# Reviewing a nanobody interface on a charged helical face

The site on this DUF6966 domain-containing protein from Enterobacterales is a helical surface where acidic and basic side chains lie among leucine, isoleucine and alanine. Charged groups are costly to pull out of water, so a binder has to cover the nonpolar surface while leaving the nearby charges paired or solvated.

Target sequence: MAAAMINEVKRVLKEVINLLLDNGELPWARYFDKCLRQLDDDYHEGIYNIRTAYGGMGSFNDLVLHSNGHALIKENQRLEQLRKELYKVTS

Starting nanobody (VHH) sequence: EVQLVESGGGLVQPGGSLRLSCAASGFTFSNYHMSWVRQAPGKGLEWIGTISFDGDTKYNPSLKSLVTISRDNSKNTLYLQMNSLRAEDTATYYCAAGRYFGLGSPLEELQYWGQGTTVTVSS

Computed backbone of the complex, before any changes:
Amino acid sequence: MAAAMINEVKRVLKEVINLLLDNGELPWARYFDKCLRQLDDDYHEGIYNIRTAYGGMGSFNDLVLHSNGHALIKENQRLEQLRKELYKVTS
Amino acid sequence: EVQLVESGGGLVQPGGSLRLSCAASGFTFSNYHMSWVRQAPGKGLEWIGTISFDGDTKYNPSLKSLVTISRDNSKNTLYLQMNSLRAEDTATYYCAAGRYFGLGSPLEELQYWGQGTTVTVSS
């Protein structure tokens, strides 16, 4: 039960990290990579830090992926899907 | 084409030290977590440790005092420093790369593998 929940959080978080790395958002990729590592060490702290990215941090909810000054339509649609899914699985 | 090439293996006496290198090409090295894994003759794979793309390290607890992993992203090179070597450290040592850093299945997260370099610890 608990292992299945942590595995689902990890799956979604890995997809977030991969999208961020592929699109040059290294600071957010590093942040979530640390959260991914925390899920094995202290699940509640890992979840807390993931959820902290959504509130008064002012940037993950507002993050727009771009390349050469242009917003990336497909990638931002995927990011929005993943933001919602990550919020749901960490509830 | 992705390549990981280990070097620095050889024969070393018990109590000695050895530094292994892994030269990487064909991918964006700085976006990957890098790991060392070893396989003693007739044994399974043993994870040694992983260094994240931003430099944080995690080690197999049974090996933590004996090894140090470092990386130089400007040279696309991963390093393993081993000290106080013993006969049971005789193994083929592999360099590996993955996009994700997790403790649950560190070997299953590894996407690219080198061919290995052999370390023999013997009198």

All structures and outcomes described here are model predictions, not experimental results. Numbering runs sequentially along each chain and follows no antibody scheme. Each step makes one or two swaps in the parent sequence, meaning the best design so far, and is ranked against it.

## Aromatic contacts and the CDR1 edge

Step 1 makes Y100E and F101S in CDR3, where Tyr100 rests against the target's Lys14 and Asn18, and Phe101 against its Arg37. According to the prediction, this variant binds the target worse than the parent sequence. The model cannot place it reliably. Losing both rings probably removes useful packing, though neither swap can be blamed alone.

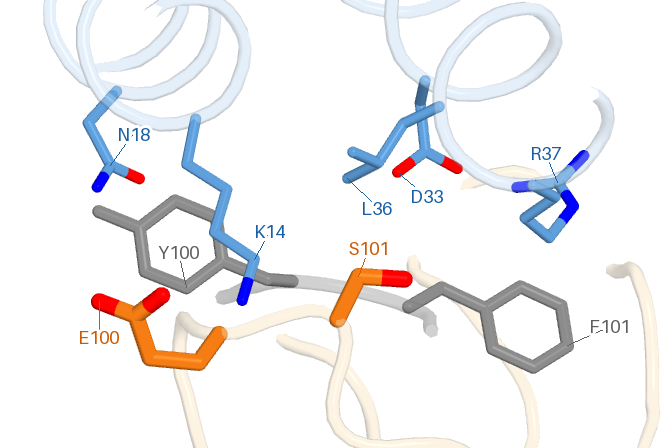
Y100E and F101S near target Lys14, Asn18 and Arg37, with old side chains in gray, new ones in orange and target residues in blue. Throughout, dashed lines are the polar contacts of just the one model drawn; the text counts only contacts that most of the models share.

Step 2 pairs N31M in CDR1 with F53E in CDR2. Both old residues touch the target's Leu21, and Phe53 also covers its Ala29, Arg30 and Asp33. With these swaps, the binder is expected to bind less avidly. No dependable complex emerges, but a carboxylate seems a poor substitute for a ring lying between nonpolar side chains and an aspartate.

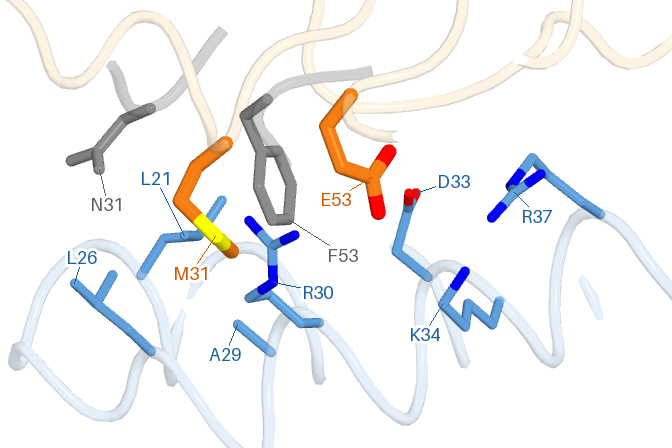
F53E and N31M with target Leu21, Ala29, Arg30 and Asp33.

Step 3 combines N31Q with G104S in CDR3. Asn31 lies against target Leu21, and Gly104 has a backbone hydrogen bond with target Asp40. By the model's reckoning, the variant is about as good a binder as the parent sequence, which is retained. Gln31 still meets Leu21, Ser104 only grazes target Lys10 and Asp40, and the binder's Tyr100 gains a hydrogen bond to the backbone of target Lys14. Small gains and losses may cancel.

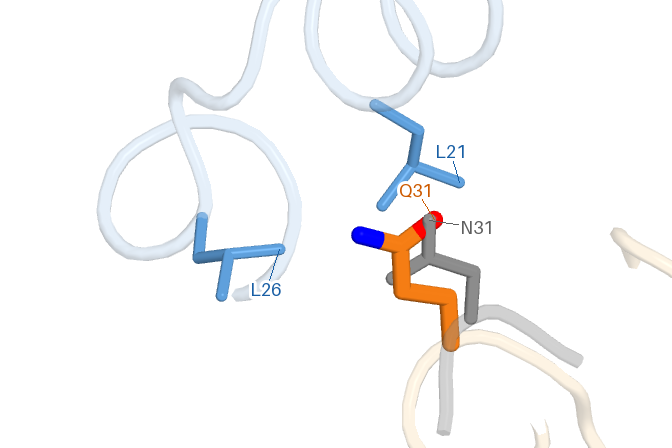
N31Q beside target Leu21 and Leu26.

Step 4 examines F53W with R99F. Phe53 covers target Leu21, Ala29, Arg30 and Asp33, while Arg99 in CDR3 hydrogen-bonds to target Asn18, leans on Leu21 and forms a salt bridge with Asp22. Predicted binding is diminished, and the bound arrangement is uncertain. Phenylalanine cannot supply arginine's polar contacts, and tryptophan may be too bulky for its patch.

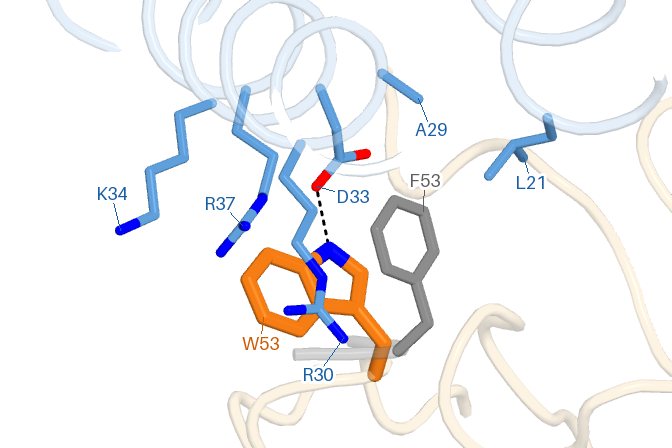
F53W among target Leu21, Ala29, Arg30 and Asp33.

## Polar contacts and their neighbours

Step 5 makes the single CDR3 swap E109L, replacing a glutamate that pairs with the target's Lys14. The prediction has this variant binding worse than the parent sequence. It yields no trustworthy structure, but the loss belongs to this position alone. Leucine cannot balance the lysine's charge, which suggests that the salt bridge is worth keeping.

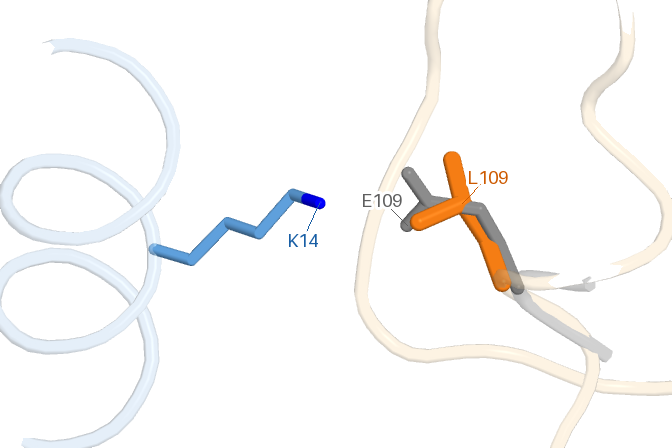
E109L and target Lys14.

Step 6 introduces G98S and L103S in CDR3. Gly98 has no lasting target contact, and Leu103 sits against target Asp40. With both serines, the binder is expected to bind much as before, and neither is carried forward. Ser98 also lacks a steady partner, Ser103 only brushes target Lys10 and Lys14, and the binder's Arg99 loses its hydrogen bond to target Asn18. Neither that bond nor the leucine appears essential here.

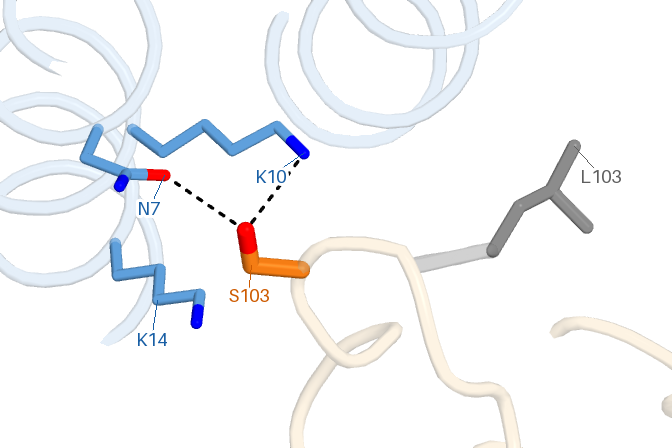
L103S near target Asn7, Lys10 and Lys14, with the old binder laid onto the new pose.

Step 7 joins D54Q in CDR2 to R99Y. Asp54 lies against the target's Arg30, and Arg99 engages its Asn18, Leu21 and Asp22. The model reckons this variant a weaker binder than the parent sequence and leaves its placement unresolved. Each swap removes a charge near an opposite one on the target, so either could contribute.

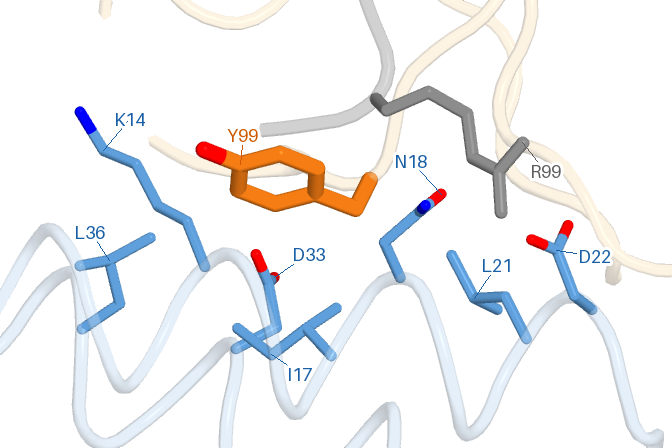
R99Y with target Asn18, Leu21, Asp22 and surrounding residues.

Step 8 examines F53E and F101E, replacing the ring over target Leu21, Ala29, Arg30 and Asp33 and the ring against target Arg37. Computed binding is reduced, with no reliable contacts to inspect. Nearby arginines apparently do not make these good positions for glutamate, perhaps because a ring offers broad packing that a small, hydrated carboxylate cannot.

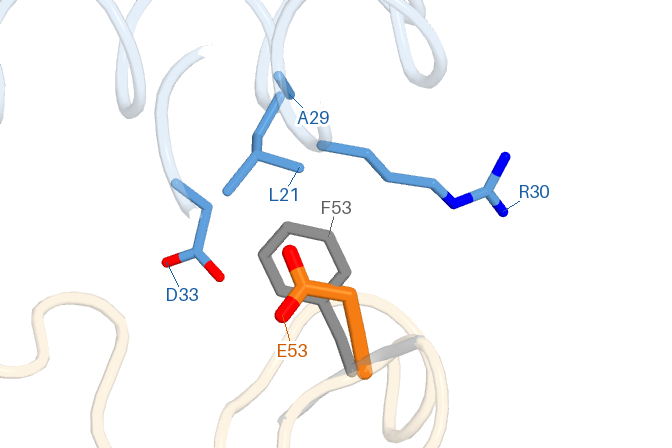
F53E laid onto the earlier design's pose, beside target Leu21, Ala29, Arg30 and Asp33.

Step 9 makes N31M and H33E in CDR1, where Asn31 touches the target's Leu21 and His33 hydrogen-bonds to the target's Asp33. According to the prediction, the variant binds worse than the parent sequence. Its geometry is uncertain, but placing one acid opposite another plausibly trades a hydrogen bond for repulsion. The methionine's share cannot be separated.

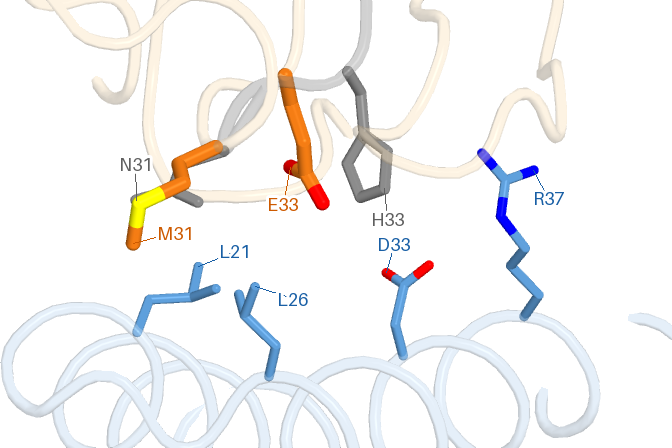
N31M and H33E with target Leu21 and Asp33.

Step 10 takes R99Y alone, removing the arginine that reaches target Asn18, Leu21 and Asp22. With tyrosine there, the binder is predicted to bind less avidly, and no convincing complex forms. Since the Asn18 hydrogen bond lapses without evident cost in step 6, the likelier causes are the missing salt bridge to Asp22 or a poorly fitting ring. Both would also apply to phenylalanine in step 4.

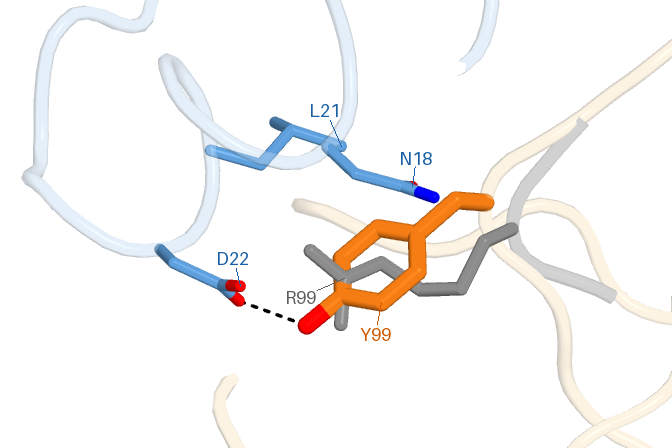
R99Y facing target Asn18, Leu21 and Asp22.

Step 11 combines D54I and Y100S. Asp54 contacts the target's Arg30, and Tyr100 its Lys14 and Asn18. By the model's reckoning, this is a weaker binder than the parent sequence, which is still the starting design. The new contacts cannot be read with confidence. Serine is probably too small to replace the ring, and isoleucine withdraws a negative charge from a basic patch.

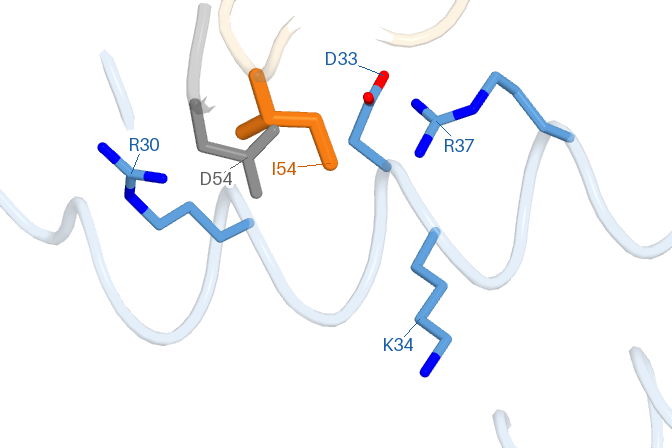
D54I near target Arg30, Asp33, Lys34 and Arg37.

## The patches around target Lys14 and Arg37

Step 12 examines Y100F with G104H. Tyr100 lies on target Lys14 and Asn18, and Gly104 has its backbone hydrogen bond with target Asp40. Predicted binding is greatly enhanced, and the variant becomes the parent sequence. Phe100 keeps the tyrosine's partners and also reaches target Ile17 and Leu36, while His104 holds no steady contact. Without a hydroxyl to desolvate, the ring may settle further into this nonpolar patch. The contacts point to Y100F, although the paired swaps leave the credit unproven.

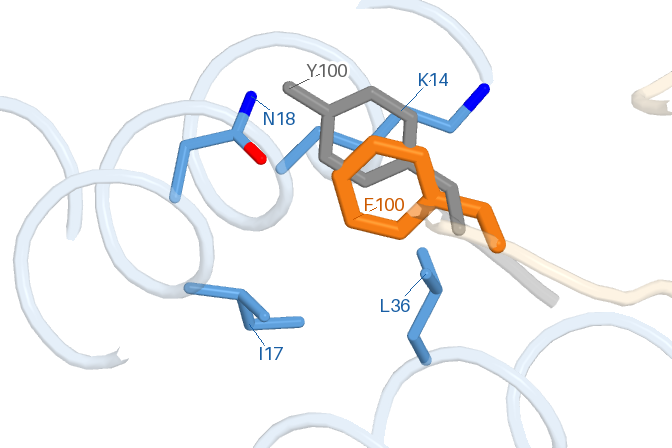
Y100F among target Lys14, Ile17, Asn18 and Leu36.

Step 13 makes S52F in CDR2, at a serine with no consistent target contact. According to the prediction, the variant binds better than the parent sequence, and the swap is carried forward. Phe52 lies against target Arg37. Contacts missing from the step 12 model also appear: the binder's Phe101 meets Arg37 again, and its Leu103 rests on target Asp40 with a backbone hydrogen bond. The added ring probably suits the arginine's long chain and flat guanidinium group, and may help seat CDR3.

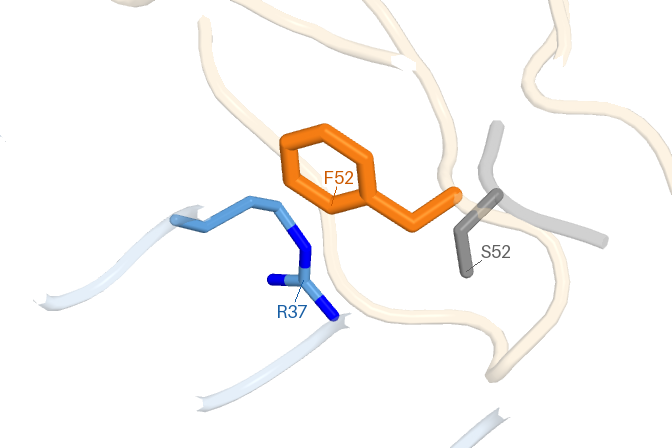
S52F beside target Arg37.

Step 14 makes F53E and F100E. In the current parent sequence, Phe53 touches target Arg30 and Asp33, and Phe100 touches target Lys14, Ile17, Asn18 and Leu36. With these glutamates, the binder is expected to bind far less avidly. The model finds no credible placement. Burying charge beside isoleucine and leucine is likely to be costly, as is bringing an acid close to the target's Asp33.

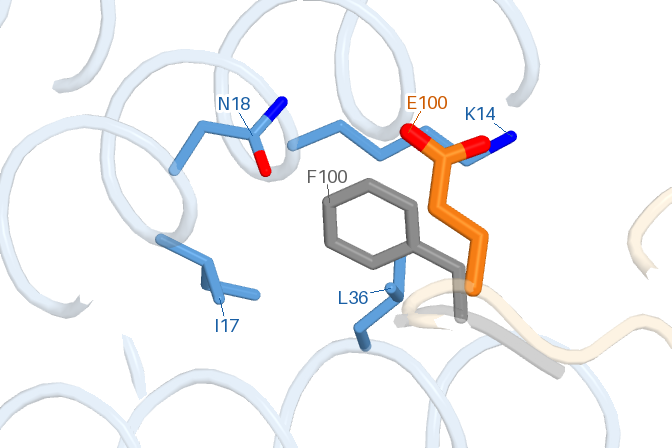
F100E laid onto the earlier design's pose, with target Lys14, Ile17, Asn18 and Leu36.

Step 15 pairs F52E with F100W, changing the ring on target Arg37 and the ring among target Lys14, Ile17, Asn18 and Leu36. The model rates the variant a far weaker binder than the parent sequence. Yet Glu52 forms salt bridges with target Lys34 and Arg37, and Trp100 keeps the phenylalanine's neighbours. Elsewhere, the binder's Asp54 loses its salt bridge to Arg37, and its Leu103 loses both packing and hydrogen bonding with target Asp40. Glu52 may compete with Asp54, or the larger indole may displace CDR3. In either case, new salt bridges alone are a poor guide to the ranking.

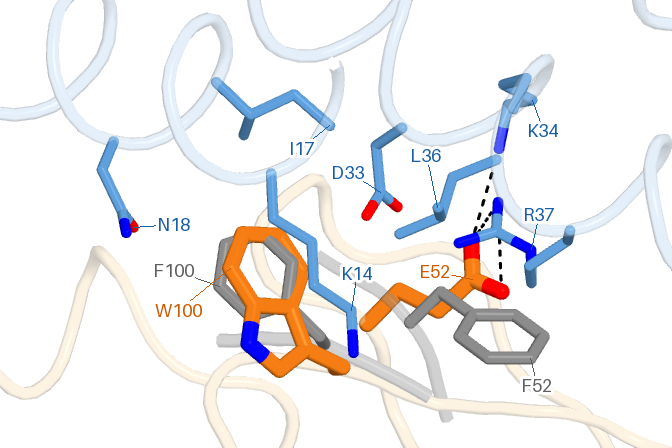
F100W and F52E with target Lys14, Ile17, Lys34, Leu36 and Arg37.

## The acidic edge at target Asp40

Step 16 examines L103S and H104R. In the parent sequence, both old residues now lie against target Asp40, and Leu103 also has a backbone hydrogen bond with it. Modelled binding is enhanced, and both swaps are kept. Ser103 preserves the backbone bond and adds a hydrogen bond to target Asp41. Arg104 rests against Asp40, forming a backbone hydrogen bond and a salt bridge. Hydrogen-bond donors plausibly suit this acidic edge, but neither swap is isolated, and L103S brings no evident gain in the different setting of step 6.

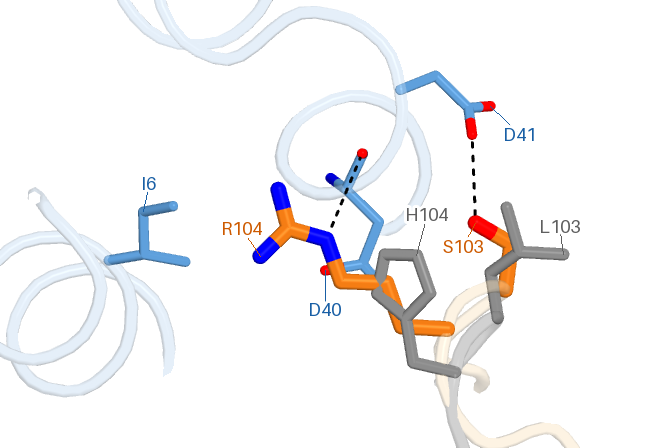
L103S and H104R near target Ile6, Asp40 and Asp41.

Step 17 makes N31I and R104N, replacing the asparagine on target Leu21 and the arginine paired with target Asp40. According to the prediction, the variant binds about as well as the parent sequence, which stays in place. Ile31 touches Leu21, while the binder's Phe53 loses contact with that leucine. Asn104 keeps the packing and backbone bond at Asp40, with a hydrogen bond replacing the salt bridge. A neutral donor may therefore be enough at this position.

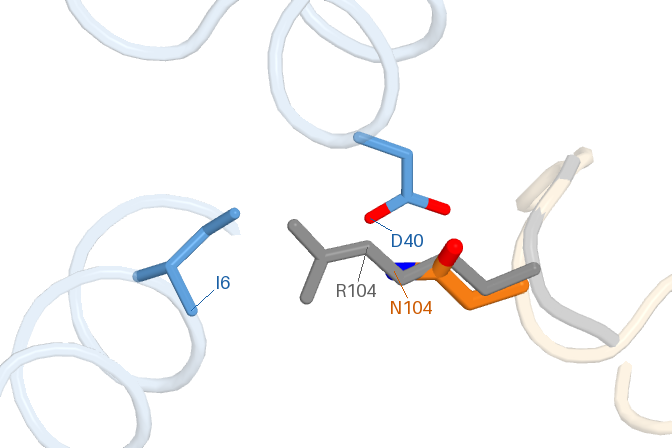
R104N beside target Ile6 and Asp40.

## The interface as a whole

The best design is the step 16 variant, carrying S52F, Y100F, L103S and G104R relative to the start. It is predicted to bind far better than the starting nanobody, and its interface is modelled with confidence.

Final sequence: EVQLVESGGGLVQPGGSLRLSCAASGFTFSNYHMSWVRQAPGKGLEWIGTIFFDGDTKYNPSLKSLVTISRDNSKNTLYLQMNSLRAEDTATYYCAAGRFFGSRSPLEELQYWGQGTTVTVSS

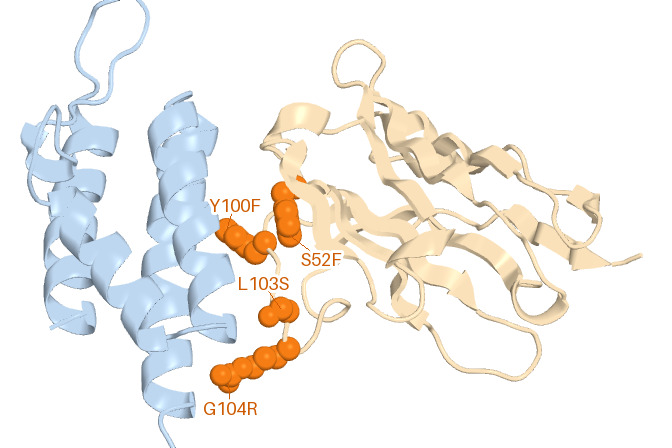
The whole final complex, with the target in pale blue, the binder in pale orange and side chains that differ from the start as orange spheres.

The predictions favor a binder with an aromatic centre. Its Phe100 reaches the target's Ile17 and Leu36, its Phe53 covers target Leu21, Ala29, Arg30 and Asp33, and its Phe52 and Phe101 lie against target Arg37.

Around those rings, they favor complementary polar groups. Single swaps support the binder's Arg99 opposite target Asp22 and its Glu109 opposite target Lys14. The final model also pairs binder His33 with target Asp33, binder Asp54 with target Lys34 and Arg37, and binder Lys58 with target Asp41. Hydrogen-bond donors at binder positions 103 and 104 appear to suit the acidic edge, while position 31 tolerates glutamine or isoleucine in the pairs tried.

The predictions disfavor an aromatic ring at binder position 99 and leucine at 109. On the less direct evidence of paired swaps, they also argue against trading the central rings for glutamate or serine, enlarging Phe53 or Phe100 to tryptophan, and placing an acid opposite the target's Asp33.